Researcher: The starting design is an 87-residue minibinder against the Stage 0 sporulation protein A homolog from Eubacteriales, possibly just one domain of it. How does it sit?

Target: MIDAKYILVVEDNDKNLRLLKDFLESQGYTVQAAKSGRECLDLAAACNPGLILMDIQMPDIDGITVTNLLKKEEKTAQIPIVAITAMVMKGDKERILQSGCDGYLEKPVKFDLLLEMVQKWF

Starting binder: MTVFDLAILAAEKTKEERKEELKNASPEELKEVLDKFDKLIKMLKRHKEESPEDEEFSESVDKQIEKKQELYDEIKELYEEIKKKYQ

Backbone model:
């Protein structure tokens, strides 16, 4: 039996989450969803995803803070994290990469760039 | 990397560059790409229809549909061109 690694998508907007999940599943990936930073921390620790797609701008927990926490814990530190962000201001890219994120995607997420990033890190 | 992967990743390239990327694809491979783009466009349309009141989401999805339709039409033209050469 092959245990398929999965992609953890962290997104609080239900429509965006469903679209991302449907697209990735259509490409043959196994996907789990987290709607909050707390849920992301719990699932990453329990299930060890192969890649986390992290919406940085969540209403209750800063995705950069979540990234820092994941990178500090031995169990989750090696999981690639790709940030999804509406942050387009000067300096935002450096701040995201300094947090330990392995890549970033701008909102609205374009499928071609998403596929490229998934193929690179997953 | 599949031919579909090449086609979708070439979305930001010129028409000439995309044609060059795909010129060695077989008719069978191009047909598979067309089928996959068709399924993707249908999926995008379904998500738009399920969220009719969200204008920002609908606009984002419409832009993706429009781009994917453009690529589909372009690849279909290439497919028909290459299919004739194999006849």
């Amino acid at each position: 039996m092959i245990d398929a690694k999965y992609i953890l998508v962290v997104e609080d907007n239900d429509k965006n989450l469903r679209l991302l999940k449907d697209f990735l599943e259509s490409q043959g990936y196994t996907v789990q969803a987290a709607k909050s930073g707390r849920e992301c921390l719990d699932l990453a620790a329990a299930c060890n995803p192969g890649l986390i797609l992290m919406d940085i701008q969540m209403p209750d927990i800063d995705g950069i803070t979540v990234t820092n926490l994941l990178k500090k814990e031995e169990k989750t530190a090696q999981i690639p994290i790709v940030a999804i962000t509406a942050m387009v201001m000067k300096g935002d890219k450096e701040r995201i990469l300094q947090s330990g994120c392995d890549g970033y995607l701008e909102k609205p997420v374009k499928f071609d760039l998403l596929l490229e990033m998934v193929q690179k890190w997953f | 990397m599949t031919v579909f992967d090449l086609a979708i990743l070439a979305a930001e390239k010129t028409k000439e560059e995309r044609k060059e990327e795909l010129k060695n694809a077989s008719p069978e491979e191009l047909k598979e790409v067309l089928d996959k783009f068709d399924k993707l466009i249908k999926m995008l349309k379904r998500h738009k229809e399920e969220s009719p009141e969200d204008e920002e989401f609908s606009e984002s999805v419409d832009k993706q549909i429009e781009k994917k339709q453009e690529l589909y039409d372009e690849i279909k033209e290439l497919y028909e061109e290459i299919k004739k050469k194999y006849q």

Modeller: All structures and binding effects here are computed predictions, not experimental measurements. Binder helix 1 lies along the target's Asp112, Glu116 and Gln119. Helix 3 covers the target's Phe23 and Phe111 and reaches its Arg18, Leu19 and Asp22. The following loop meets the target's Lys15, and helix 4 runs beside its Val109 and Phe111.

Researcher: What does a first step of Phe57Leu and Gln64Met do to the binder?

Modeller: Predicted affinity decreases sharply. In helix 4, Phe57 rests against the target's Lys15 and Leu19, while Gln64 touches its Phe111 and hydrogen-bonds to its Val109 backbone. Leucine covers less surface and methionine lacks the amide, so either could matter. The variant has no reliable placement, and the start remains the working design.

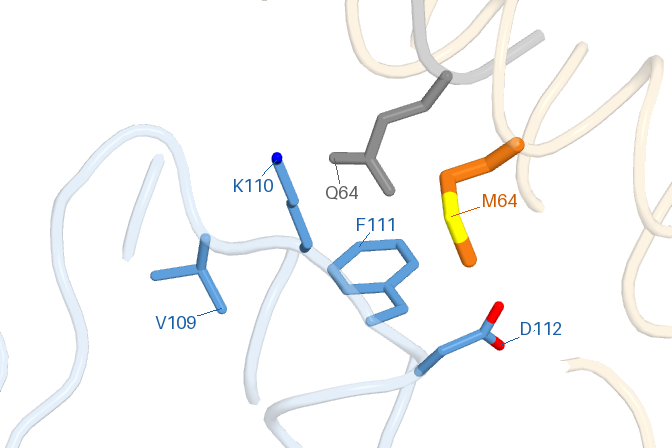
Gln64Met beside target Val109, Lys110, Phe111 and Asp112, with the old side chain gray, the new one orange and target residues blue. These views use one predicted model apiece and draw its polar contacts as dashes; the text counts only contacts that most of the models share.

Researcher: And Ile8Leu with Pro52Lys?

Modeller: This pair is predicted to boost binding, and both are carried forward. In helix 1, Ile8 contacts the target's Asp112, whereas Leu8 also reaches its Phe23 and Leu115. Leucine branches farther from the backbone, which may suit that hydrophobic patch. Loop position 52 makes no lasting contact either way, though an indirect contribution is possible.

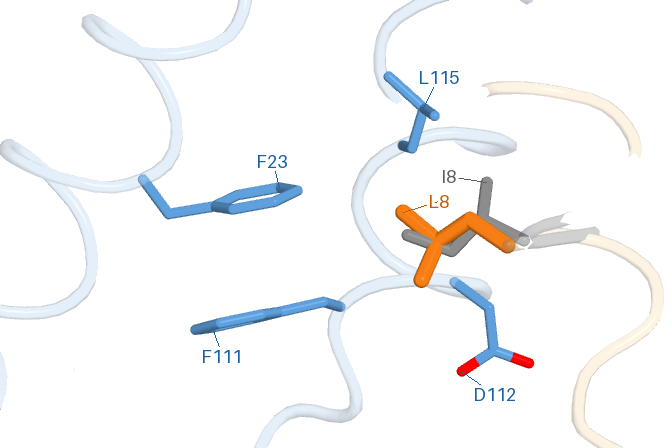
Ile8Leu with target Phe23, Phe111, Asp112 and Leu115.

Researcher: What about His47Ser and Asp54Leu?

Modeller: The binder is much less likely to bind, by the model, so both are dropped. His47 in helix 3 lies against the target's Arg18, Leu19 and Asp22, hydrogen-bonding to the last. The loop's Asp54 forms a salt bridge with target Lys15. No dependable complex emerges, plausibly because serine is too short and leucine is uncharged.

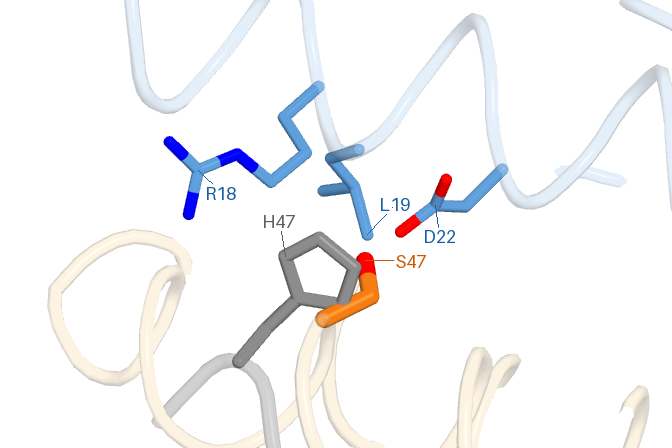
His47Ser with target Arg18, Leu19 and Asp22.

Researcher: How do Leu8Asn, Leu44Tyr and Phe57Gln fare?

Modeller: They are expected to hurt badly and are not kept. Polar amides replace Leu8, next to the target's Phe23 and Leu115, and Phe57, next to its Leu19. A bulkier tyrosine replaces Leu44 against target Phe111. Lost hydrophobic contact or crowding could be responsible, but the variant's position is too uncertain to tell.

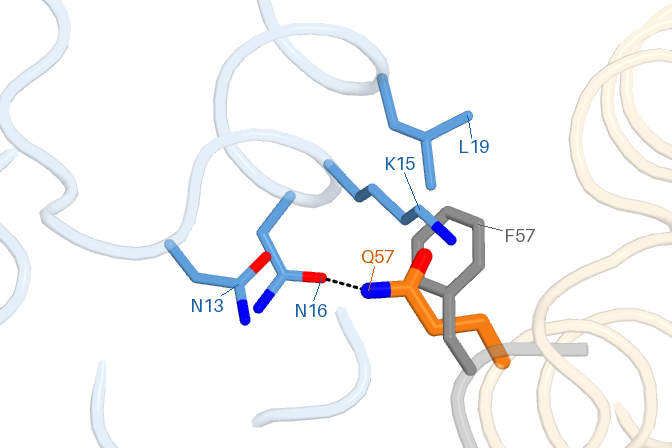
Phe57Gln with target Asn13, Lys15, Asn16 and Leu19.

Researcher: Next come Glu12Gly, Leu44Ala and Ser51Asn.

Modeller: Predicted affinity increases, making this the working design. Gly12 removes a negative charge near the target's Asp112, probably easing repulsion. Ala44 only grazes target Phe111, where leucine made fuller contact, and Asn51 meets target Lys15 as serine did. The binder's Gln64 also gains contact with target Lys110 and a hydrogen bond to the Phe111 backbone. The credit cannot be divided among the substitutions.

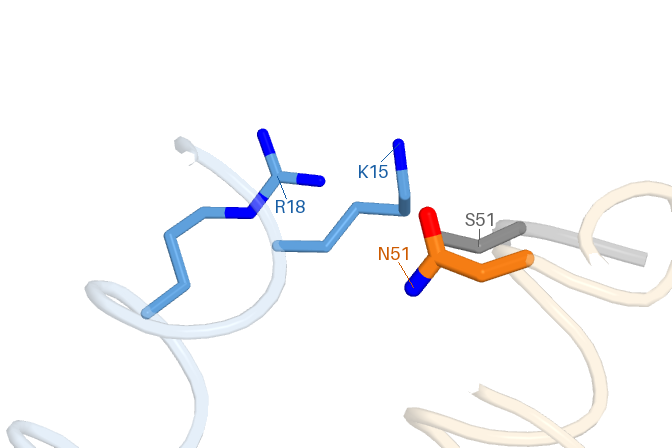
Ser51Asn with target Lys15 and Arg18.

Researcher: What follows from Met1Tyr and Ser60Ile?

Modeller: They are predicted to diminish binding greatly, and both are discarded. Met1 only brushes the target's Gln119, while Ser60 in helix 4 sits against its Pro108. A branched isoleucine may not fit there, although without a trustworthy complex that is only an inference.

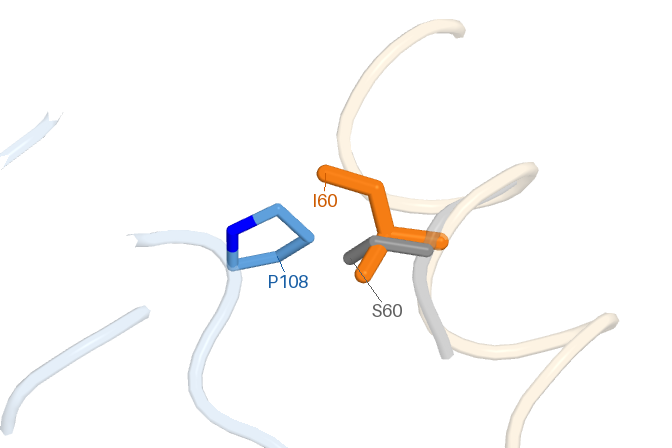
Ser60Ile near target Pro108, with the variant overlaid on the earlier design's pose.

Researcher: And Gln64Met again, this time with Asp5His?

Modeller: The combination is expected to hurt, so the working design stands. His5 retains aspartate's hydrogen bond to the target's Gln119, adds one to its Gln27 and touches its Leu115. Met64 contacts target Leu19, Val109 and Phe111 and bonds backbone to backbone with Phe111, but loses the hydrogen bond to Val109. The binder's Lys63 and Ile65 gain contacts, while its Leu8 leaves target Phe23 and its Lys68 leaves Phe111. The new contacts apparently do not make up for the old.

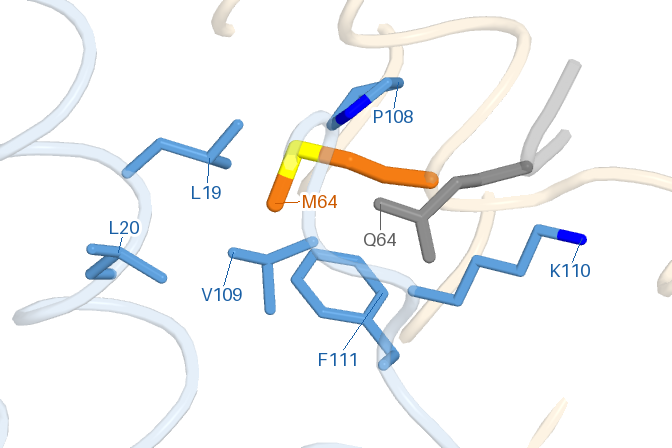
Gln64Met with target Leu19, Leu20 and Pro108 through Phe111, the old binder overlaid on the new pose.

Researcher: What happens with Leu9Tyr and Gln64Leu?

Modeller: Predicted affinity decreases steeply, and neither stays. Tyr9 keeps leucine's contact with the target's Glu116 but loses its Leu115. Leu64 still touches target Phe111, yet has no amide to bond to the backbone there. Again the binder's Leu8 separates from target Phe23, and its Lys68 from Phe111, suggesting a looser fit overall.

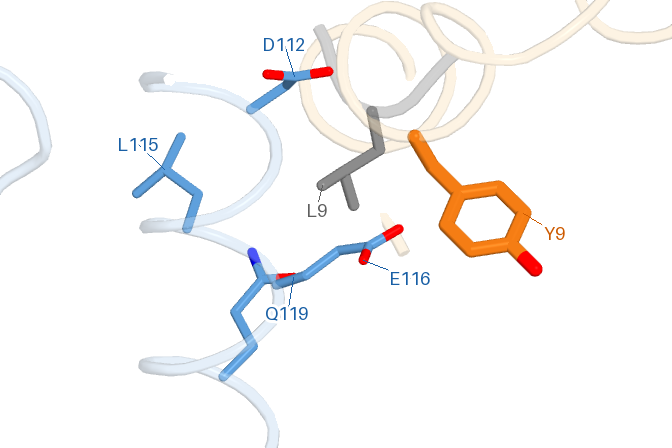
Leu9Tyr with target Asp112, Leu115, Glu116 and Gln119.

Researcher: How about Leu9Gln, Glu17Arg and Lys68Phe?

Modeller: By the model, this variant is less likely to bind, and it is set aside. Gln9 trades hydrophobic contact with the target's Leu115 for a hydrogen bond to its Gln119. Binder position 17, in helix 2, has no consistent contact, and Phe68 meets target Phe111 as lysine did. The binder's Leu40, His47 and Gln64 lose contact with target Phe111, Asp22 and Lys110, respectively, which may contribute.

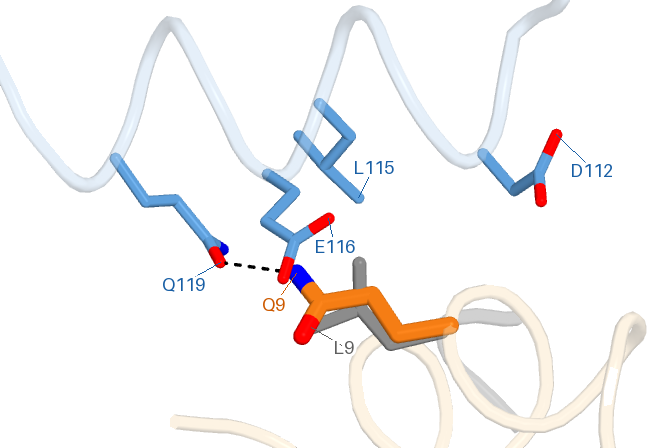
Leu9Gln with target Asp112, Leu115, Glu116 and Gln119.

Researcher: What of Met1Lys, Met43Leu and Phe57Leu?

Modeller: These are expected to hurt severely and are left behind. Met1 is peripheral, but Met43 lies against the target's Asp22 and Phe23, and Phe57 covers its Lys15 and Leu19. Leucine may lack the reach for either role. Both variants with Leu57 lack a credible placement, which casts suspicion on it without isolating it.

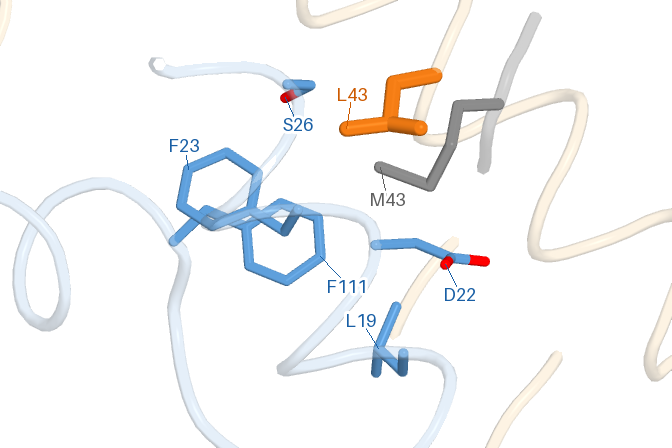
Met43Leu with target Leu19, Asp22, Phe23, Ser26 and Phe111.

Researcher: And Leu40Gln together with His47Asp?

Modeller: A large decrease in affinity is predicted, so nothing carries over. Leu40 in helix 3 nestles against the target's Phe23 and Phe111, an unwelcoming place for a polar amide. Aspartate at 47 would put a negative charge beside target Asp22, histidine's hydrogen-bond partner. Both explanations are plausible, though the complex is too uncertain to check them.

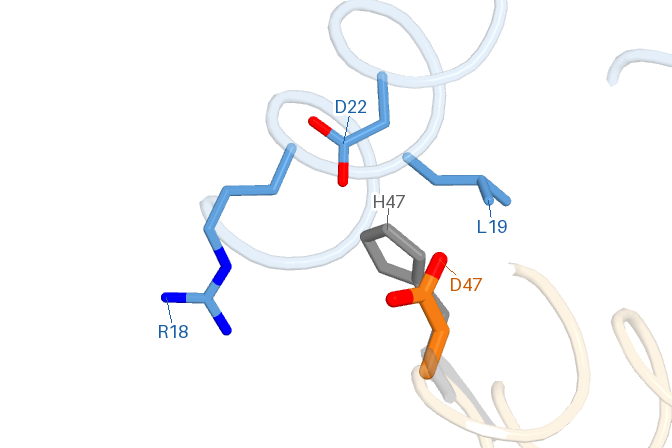
His47Asp near target Arg18, Leu19 and Asp22, with the variant overlaid on the earlier design's pose.

Researcher: Where do Phe4Ile and Leu40Arg lead?

Modeller: The model makes binding far less likely, and the working design is unchanged. Phe4 merely skims the target's Gln27, whereas arginine at 40 would bring a charge against its Phe23 and Phe111. No convincing arrangement appears. As with glutamine, I suspect those rings need a nonpolar neighbor.

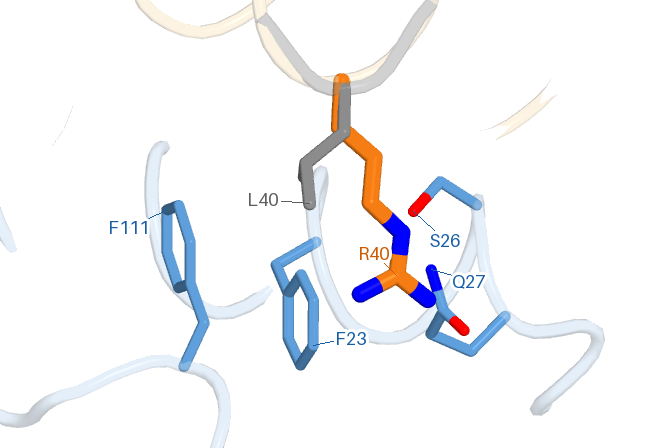
Leu40Arg near target Phe23, Ser26, Gln27 and Phe111, with the variant overlaid on the earlier design's pose.

Researcher: What about Leu8His, Ala11Lys and Gln64Tyr?

Modeller: Together they are predicted to diminish binding drastically, and all are rejected. Histidine makes position 8 more polar beside the target's Phe23 and Leu115. Lysine could complement target Asp112 but may not fit where Ala11 sits. Tyrosine is unlikely to reproduce Gln64's bonds to the target backbone. With no settled placement, the cause stays open.

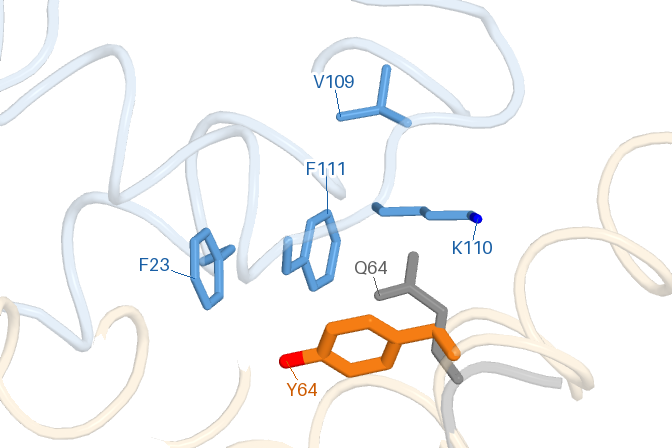
Gln64Tyr with target Phe23, Val109, Lys110 and Phe111.

Researcher: And Lys52Pro with Lys68Phe?

Modeller: Predicted affinity decreases, so both lysines stay. Restoring proline at 52 changes no steady contact. Phe68 touches the target's Phe111, as lysine did, but the binder's Leu40 loses that residue. The same loss accompanied Phe68 earlier, so a rigid ring may disturb the fit, though proline could contribute too.

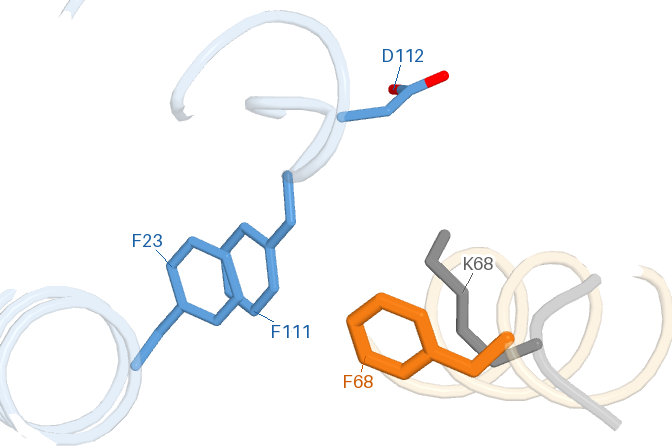
Lys68Phe with target Phe23, Phe111 and Asp112.

Researcher: How do Asp54Gln and Gln64Glu turn out?

Modeller: They are expected to hurt greatly, and neither is adopted. Gln54 lacks the charge for the salt bridge to the target's Lys15. Glutamate at 64 has glutamine's shape but cannot donate a side-chain hydrogen bond to the target backbone. Either loss might explain why no reliable complex forms in the prediction.

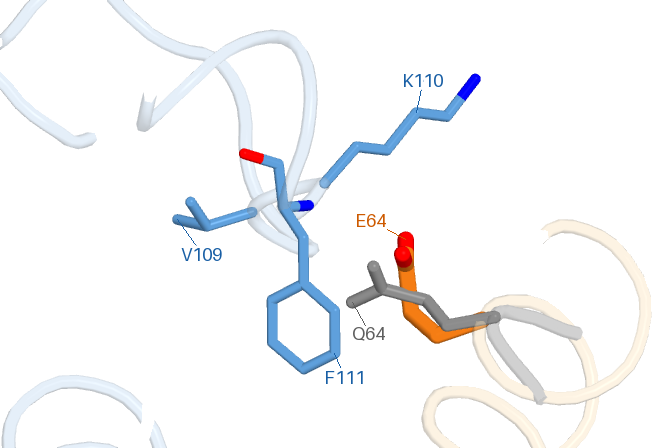
Gln64Glu near target Val109, Lys110 and Phe111, with the variant overlaid on the earlier design's pose.

Researcher: What do Leu8Ile, Asn51Trp and Gln64Trp do?

Modeller: Binding becomes much less likely, by the model, and the working design holds. Position 8 reverts to isoleucine, which earlier fell short of the target's Phe23 and Leu115. Large rings replace Asn51, beside target Lys15, and Gln64, beside target Val109 through Phe111. Crowding seems possible, but the binder's placement is unresolved.

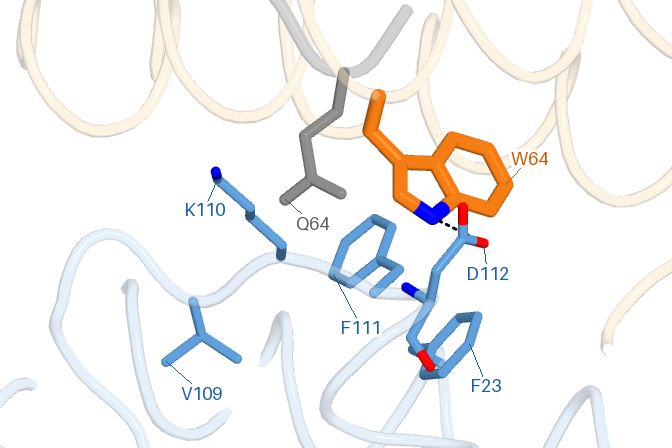
Gln64Trp with target Phe23 and Val109 through Asp112.

Researcher: And Leu9Ile with Lys68Met?

Modeller: This step is predicted to boost binding, and both substitutions are kept. Ile9 preserves contact with the target's Leu115 and Glu116, and Met68 with its Phe111. The partners are unchanged, so contacts alone do not explain the gain. Methionine may suit that ring by being flexible like lysine, but uncharged.

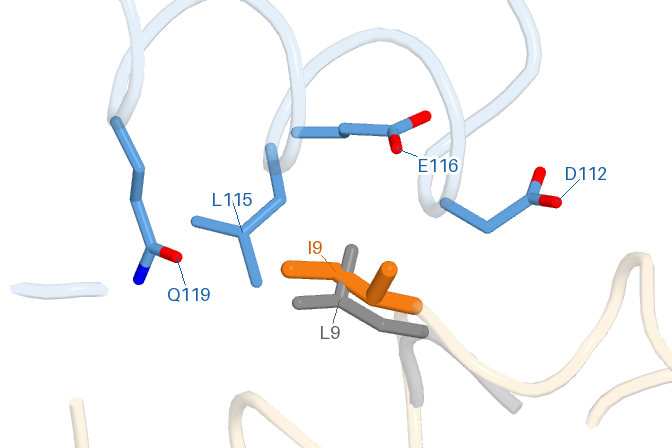
Leu9Ile with target Asp112, Leu115, Glu116 and Gln119.

Researcher: Which design comes out best overall?

Modeller: That last one, with a confidently modelled interface and far higher predicted affinity than the start. It carries Ile8Leu, Leu9Ile, Glu12Gly, Leu44Ala, Ser51Asn, Pro52Lys and Lys68Met.

Final binder: MTVFDLALIAAGKTKEERKEELKNASPEELKEVLDKFDKLIKMAKRHKEENKEDEEFSESVDKQIEKMQELYDEIKELYEEIKKKYQ

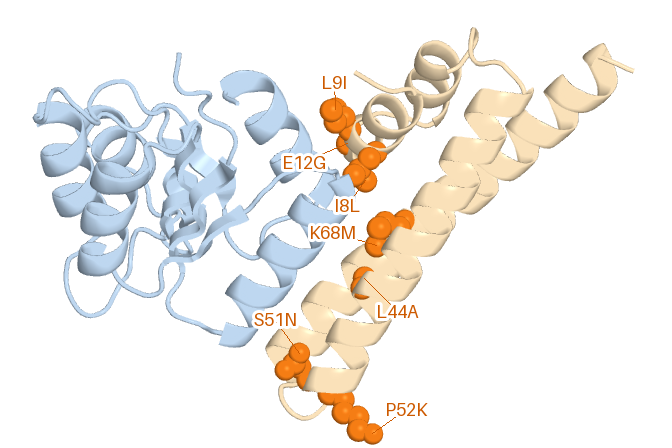
The whole final complex, with the target pale blue, the binder pale orange and side chains that differ from the start as orange spheres.

Researcher: So what does this target want from a binder?

Modeller: The predictions favor nonpolar cover for the target's Phe23, Phe111 and Leu115, supplied by the binder's Leu8, Ile9, Leu40, Met43 and Met68, with Phe57 over target Leu19. Around that core they favor matched polar groups: binder Gln64 for the backbone of target Val109 and Phe111, His47 for target Asp22, Asp54 for target Lys15, and Asp5 for target Gln119. Small side chains appear to suit binder positions 11, 44 and 60.

They disfavor polar residues at binder positions 8 and 40, phenylalanine at 68, negative charge facing target Asp22 or Asp112, and every replacement tried for Gln64. Because the substitutions always came in groups, each of these preferences remains an inference.